# Antibody Fv variants against a FeoA-like protein from Chloroflexota

## Starting design

The starting design is an antibody Fv directed at a ferrous iron transporter FeoA-like domain-containing protein from Chloroflexota, possibly a single domain of it. All structures and binding effects here are computed, not measured, and may be mistaken.

Target sequence: MTLLNAPQDTWLKVIALEGGRNLRARLTQYGLFEGDSVRVVRAAPLRGPLIIEVNGREIALGRRVADKIVVEAKDATGADRPTQ

Starting Fv: VH: EVQLVESGGGLVQPGGSLRLSCAASEITFGYHYYRWVRQAPGKGLEWVSDIEVLGETSYADSVKGRFSISRDNSKNTMYLQMSDLRAEDTAVYYCARSDLDDLWIMDVWGQGTTVTVSS VL: DIQMTQSPASLSASVGDRVTISCQASQDNKLFFNWYQHKPGRAPKLLIFDDDKLQTGVPSRFSGSGSGTHFTLTISSLQPEDIATYYCLQDNIHSATFGGGTKVEIK

Residues are numbered sequentially along each chain, not by an antibody scheme. Heavy-chain CDR-H1 lies against the target's Ala44 to Pro49 segment, and CDR-H2 covers strand residues including Glu58 to Ala60. CDR-H3 reaches target Arg64 and Arg26, while the light chain meets the helix bearing Asn22, Arg26, Gln29 and Tyr30. Each variant is compared with its parent, the best design up to that point.

## Heavy-chain Ile27 to Thr, Leu100 to Ile and Leu103 to Tyr

Ile27 in CDR-H1 rests on target Leu46. In CDR-H3, Leu100 contacts target Pro49, Ala60 and Leu61, and Leu103 grazes Arg26 and Tyr30. The variant ranks higher and becomes the parent.

Ile100 meets target Gly62, while Thr27 and Tyr103 make no lasting contact. Heavy-chain Trp104 and light-chain Phe32 now reach target Leu23, and heavy-chain Tyr33 hydrogen-bonds to target Tyr30. The benefit may therefore be indirect, through better seating against the helix.

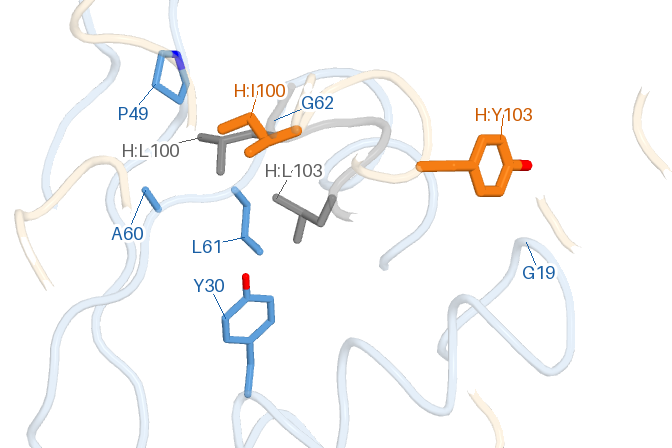
Heavy-chain Leu100 to Ile and Leu103 to Tyr, with old side chains gray, new ones orange, and target residues including Tyr30, Pro49, Ala60, Leu61 and Gly62 blue. Each close-up shows one of several predicted models, with close polar atoms joined by dashes; only those that persist from model to model count as bonds in the text.

## Heavy-chain Glu52 to Tyr and light-chain Ile93 to Asp

Glu52 in CDR-H2 brushes target Tyr30, and Ile93 in CDR-L3 lies against target Arg26, Gln29 and Tyr30. The result is a large predicted loss.

Tyr52 has no steady partner, Asp93 retains only Gln29, and the contacts with target Leu23 disappear. A short, charged side chain is probably a poor cover for this helix face, although either edit could be responsible.

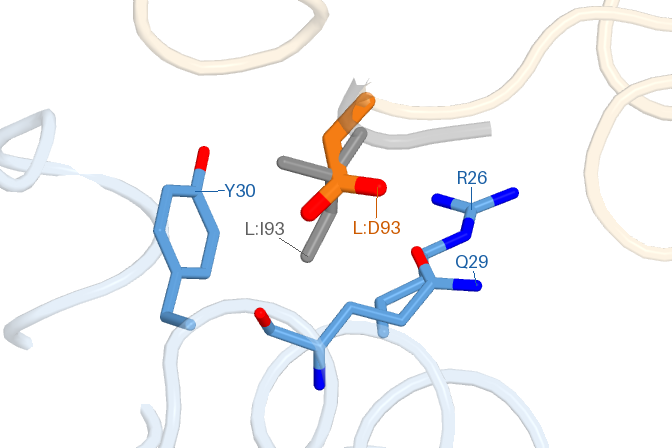
Light-chain Ile93 to Asp beside target Arg26, Gln29 and Tyr30.

## Heavy-chain Leu54 to Pro and light-chain Leu31 to Phe

Leu54 in CDR-H2 sits on target Glu58 and Ile59, and Leu31 in CDR-L1 touches target Gln29. This variant ranks far lower.

The model cannot place it reliably on the target. Proline may distort the loop, or phenylalanine may crowd the helix.

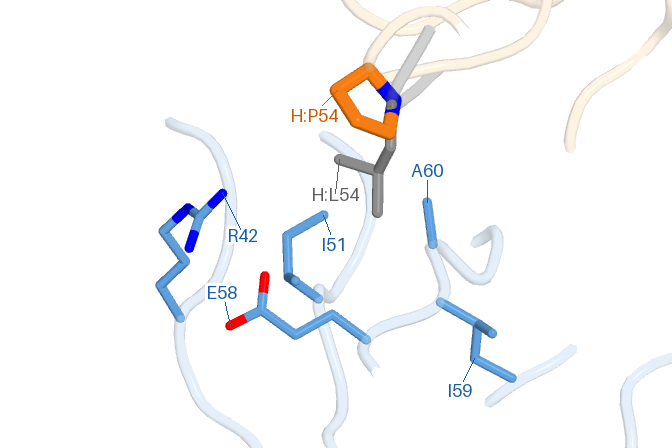
Heavy-chain Leu54 to Pro, overlaid on the parent's pose, near target Ile51, Glu58, Ile59 and Ala60.

## Heavy-chain Leu54 to Gln and light-chain Asp50 to His

Leu54 covers target Glu58 and Ile59, while Asp50 in CDR-L2 hydrogen-bonds to target Asn22. Together the edits are predicted to be severely damaging.

No dependable binding arrangement emerges. Making a nonpolar contact polar and removing a carboxylate acceptor are both plausible causes.

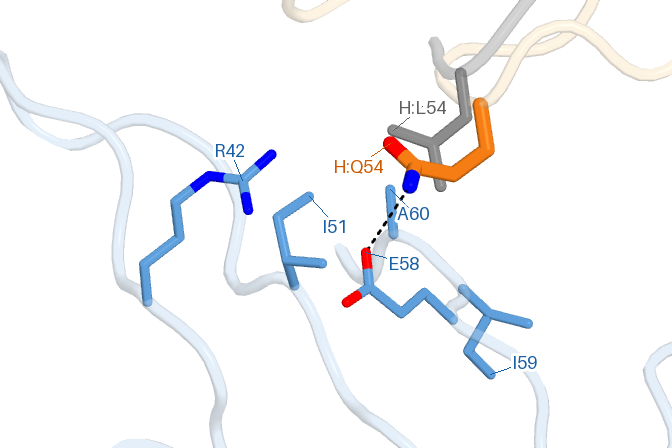
Heavy-chain Leu54 to Gln with target Ile51, Glu58, Ile59 and Ala60.

## Light-chain Asp28 to Glu, Asp51 to Tyr and Ile93 to Met

Asp28 in CDR-L1 forms a salt bridge with target Arg21, Asp51 in CDR-L2 hydrogen-bonds to target Asn22, and Ile93 covers target Arg26, Gln29 and Tyr30. The variant underperforms in silico.

Met93 preserves isoleucine's contacts, but Glu28 loses the salt bridge despite keeping its charge, and Tyr51 leans on Arg21 instead of bonding to Asn22. The lost polar links are the likelier explanation.

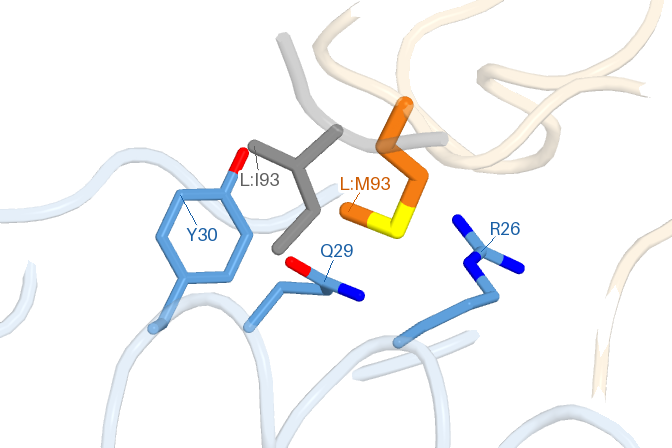
Light-chain Ile93 to Met against target Arg26, Gln29 and Tyr30.

## Heavy-chain Leu54 to Val and Asp102 to Tyr

Leu54 contacts target Glu58 and Ile59, and Asp102 in CDR-H3 only skims target Arg64 in this parent. By the model, the variant is less likely to bind.

Val54 touches target Ile51 instead, and Tyr102 lies along Arg64 and hydrogen-bonds to it. These new contacts may not repay the shorter reach at position 54 or the loss of negative charge beside an arginine.

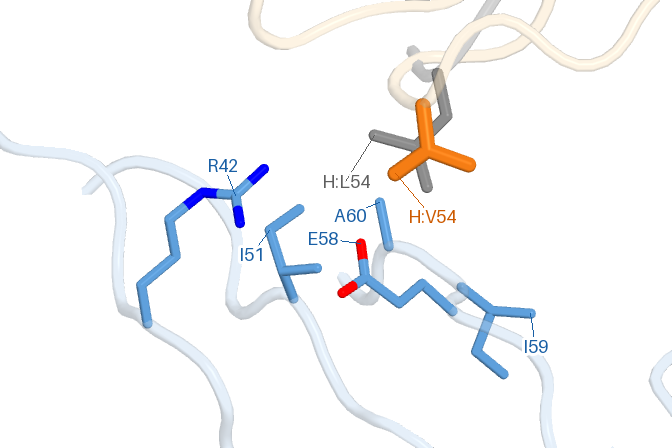
Heavy-chain Leu54 to Val near target Ile51, Glu58, Ile59 and Ala60.

## Heavy-chain Leu54 to Met and Ile100 to Phe, light-chain Asp50 to Ile

Leu54 rests on target Glu58 and Ile59, Ile100 meets target Gly62, and Asp50 bonds to target Asn22. A large predicted loss follows.

The complex has no well-defined placement. Methionine keeps position 54 nonpolar, but phenylalanine adds bulk near the target backbone and the isoleucine side chain cannot hydrogen-bond. Any of these edits could contribute.

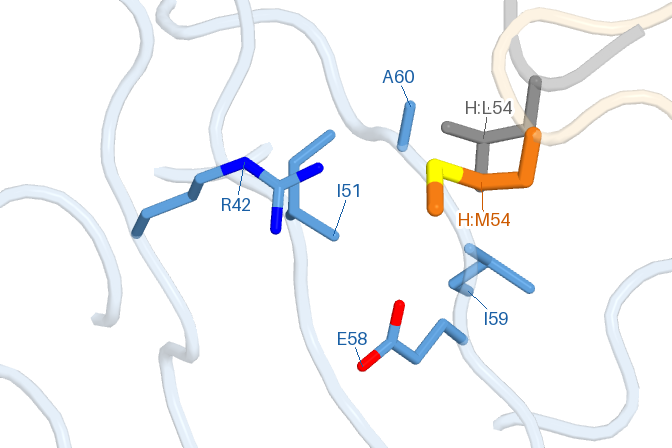
Heavy-chain Leu54 to Met alongside target Ile51, Glu58, Ile59 and Ala60.

## Heavy-chain Asp107 to Gly and light-chain Leu31 to Ile

Asp107 in CDR-H3 has no regular target partner, and Leu31 touches target Gln29. The variant outperforms the parent in silico and replaces it.

Gly107 also stays clear of the target, and Ile31 only grazes Asn22 and Gln29. The contacts do not explain the gain.

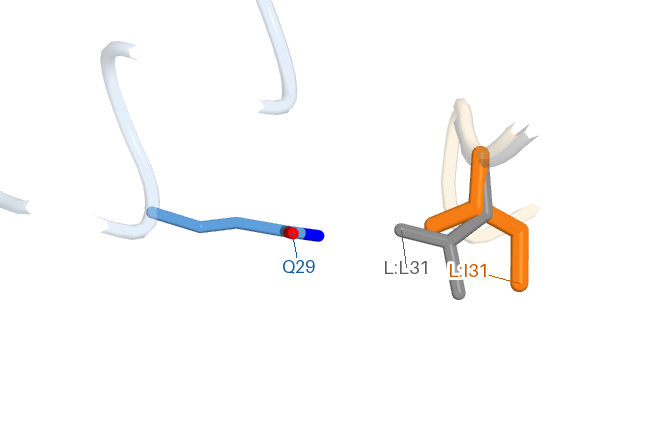
Light-chain Leu31 to Ile next to target Gln29.

## Heavy-chain Tyr33 to Asp

In the current parent, Tyr33 in CDR-H1 makes only slight contact with target Tyr30. The edit is predicted to be advantageous and is carried forward.

Asp33 touches Tyr30 just as lightly, so no new contact accounts for the result. Added negative charge may suit this arginine-rich face of the target.

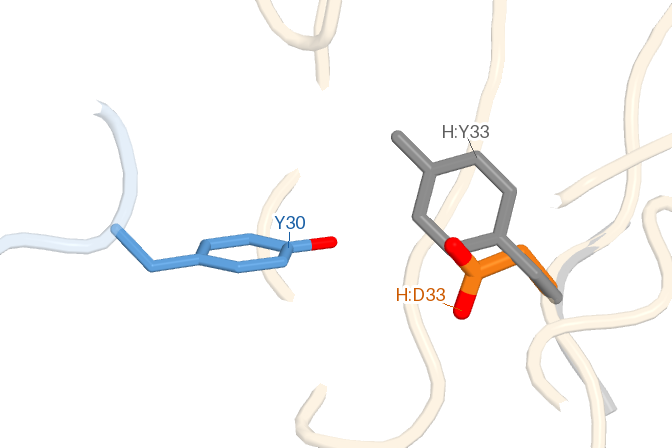
Heavy-chain Tyr33 to Asp beside target Tyr30.

## Heavy-chain Trp104 to Thr and light-chain Phe32 to Met

Trp104 in CDR-H3 contacts target Leu23, Arg26, Tyr30 and Val65, and hydrogen-bonds to Tyr30. Phe32 in CDR-L1 lies against target Asn22, Leu23 and Arg26. The variant falls far below the parent in the ranking.

Thr104 loses steady contact and Met32 keeps only Asn22. The light-chain Asp28 salt bridge and Asn92 hydrogen bond also go. The two aromatic rings probably fill space against the helix that smaller side chains cannot.

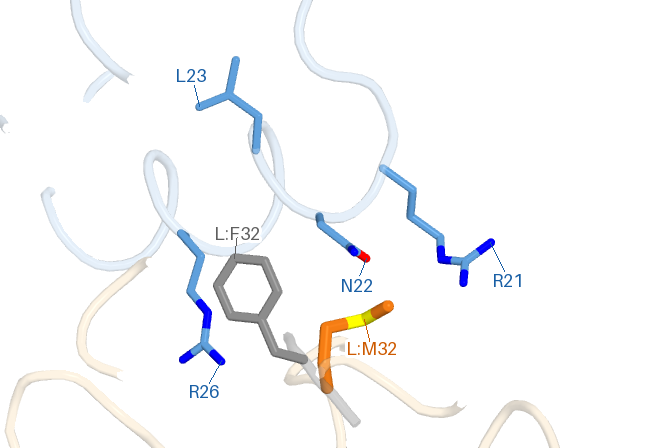
Light-chain Phe32 to Met with target Arg21, Asn22, Leu23 and Arg26.

## Heavy-chain Glu52 to Asn and Gly107 to Thr

Glu52 brushes target Tyr30, and Gly107 makes no sustained contact. The pair is predicted to be damaging.

Neither new residue engages the target, so the contacts say little. Losing glutamate's reach or charge may matter, as may restricting the CDR-H3 backbone.

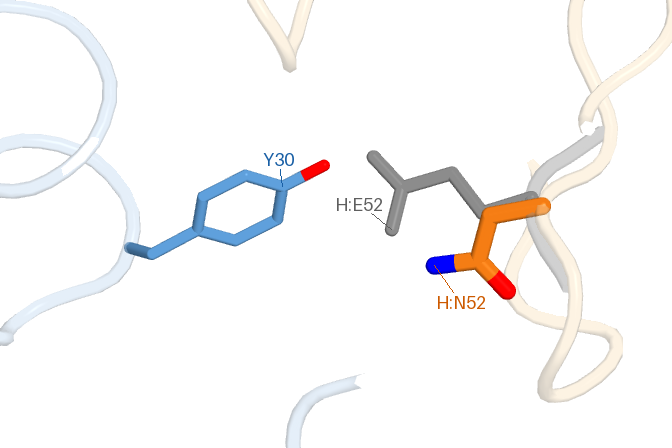
Heavy-chain Glu52 to Asn near target Tyr30.

## Light-chain Asn92 to Leu

Asn92 in CDR-L3 hydrogen-bonds to target Gln29. With leucine here, the design ranks lower.

Leu92 merely skims target Arg26 and Gln29. Because the edit stands alone, it suggests that the amide's hydrogen bond is worth more than a nonpolar group of similar size.

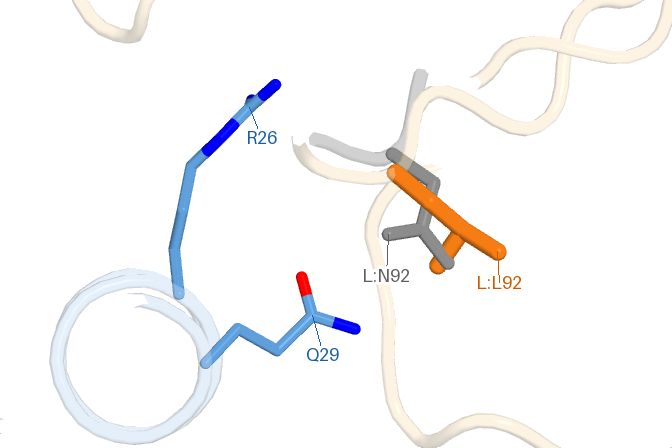
Light-chain Asn92 to Leu beside target Arg26 and Gln29.

## Heavy-chain Glu52 to Tyr and Trp104 to Gln, light-chain Phe32 to Tyr

Glu52 lies at the edge of target Tyr30, Trp104 spans target Leu23, Arg26, Tyr30 and Val65, and Phe32 covers target Asn22, Leu23 and Arg26. The model finds this variant much less likely to bind.

Gln104 keeps a hydrogen bond to Tyr30 but none of the packing, Tyr32 retains only Asn22, and Tyr52 finds no stable partner. The hydrogen bond alone seems unable to replace the buried aromatic surface.

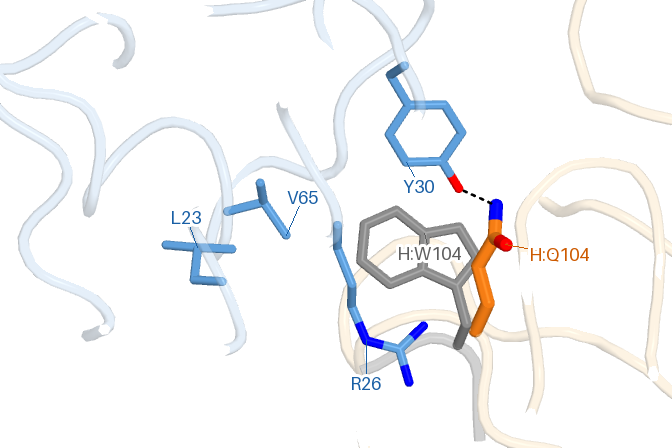
Heavy-chain Trp104 to Gln among target Leu23, Arg26, Tyr30 and Val65.

## Heavy-chain Asp101 to Ser and light-chain Ile31 to Val

Asp101 in CDR-H3 contacts target Gly62 and Arg64 and hydrogen-bonds to the backbone of Arg63 and Arg64. Ile31 grazes target Asn22, Ala25 and Gln29. The edits give a predicted gain, and the variant becomes the parent.

Ser101 keeps the Gly62 contact and the bond to the Arg63 backbone, and its own backbone bonds to Arg64. The Val31 backbone bonds to Asn22. Heavy-chain Glu52 now hydrogen-bonds to target Tyr30, and heavy-chain Ile100 reaches target Ala60. The smaller side chains may allow a closer fit.

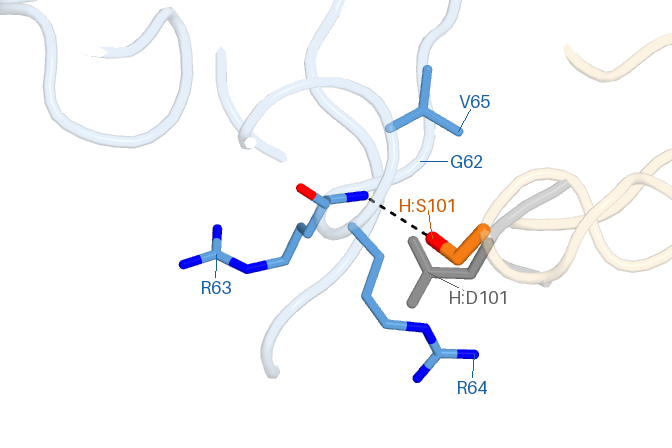
Heavy-chain Asp101 to Ser with target Gly62, Arg63, Arg64 and Val65.

## Heavy-chain Tyr31 to Trp and light-chain Asp91 to Phe

Tyr31 in CDR-H1 nestles against target Ala44, Gly48 and Pro49 and hydrogen-bonds to the Pro45 backbone. Asp91 in CDR-L3 holds target Arg26 through a salt bridge and a backbone hydrogen bond. The variant underperforms badly in silico.

Its position on the target is uncertain. Removing the tyrosine hydroxyl or the charge partner of Arg26, while adding bulk at both sites, could explain this.

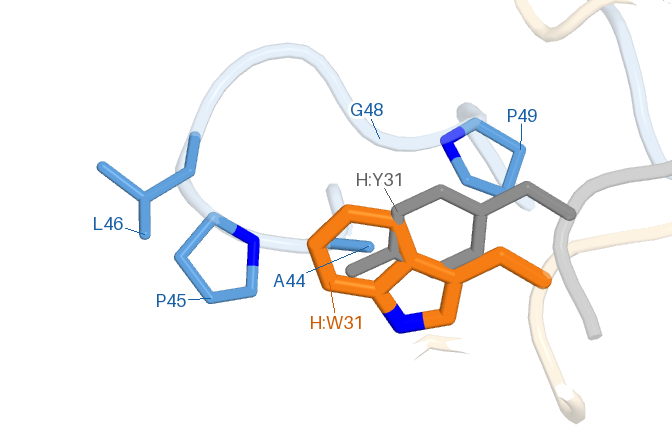
Heavy-chain Tyr31 to Trp against target Ala44, Pro45, Leu46, Gly48 and Pro49.

## Final design and target preferences

The best design is the parent produced by heavy-chain Asp101 to Ser and light-chain Ile31 to Val. It also retains heavy-chain Thr27, Asp33, Ile100, Tyr103 and Gly107. It ranks far above the start, and its interface is modelled with confidence.

Final Fv: VH: EVQLVESGGGLVQPGGSLRLSCAASETTFGYHDYRWVRQAPGKGLEWVSDIEVLGETSYADSVKGRFSISRDNSKNTMYLQMSDLRAEDTAVYYCARSDISDYWIMGVWGQGTTVTVSS VL: DIQMTQSPASLSASVGDRVTISCQASQDNKVFFNWYQHKPGRAPKLLIFDDDKLQTGVPSRFSGSGSGTHFTLTISSLQPEDIATYYCLQDNIHSATFGGGTKVEIK

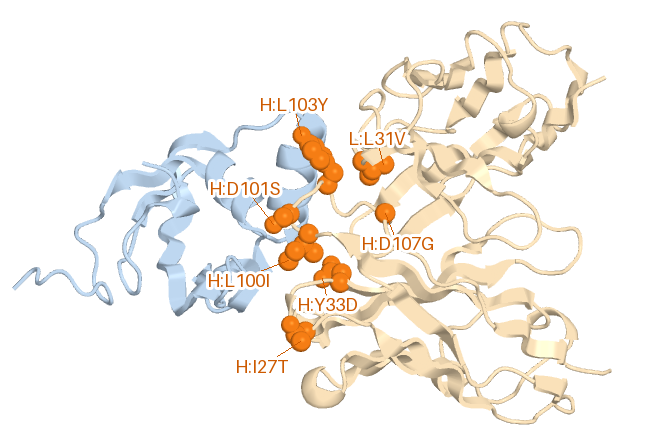
The final complex, with the target pale blue, the Fv pale orange and side chains that differ from the start as orange spheres.

Against the target helix from Leu23 to Tyr30, the predictions favor large nonpolar side chains: heavy-chain Trp104 and light-chain Phe32 and Ile93. Around these they favor matched polar partners, with light-chain Asp28, Asp50, Asp91 and Asn92 meeting target Arg21, Asn22, Arg26 and Gln29, respectively. Heavy-chain Glu52 and Asp102 likewise pair with target Tyr30 and Arg64.

Heavy-chain Tyr31 fits the target's Ala44 to Pro49 segment, and aliphatic heavy-chain Val53, Leu54 and Ile100 cover the Glu58 to Gly62 stretch. Compact residues appear to suit heavy-chain position 101 and light-chain position 31, where backbone hydrogen bonds form.

The predictions argue against shrinking the central aromatics, replacing heavy-chain Leu54, or exchanging the polar partners for bulky or nonpolar groups. Most of these preferences come from combined edits, and only heavy-chain Tyr33 to Asp and light-chain Asn92 to Leu are tested alone.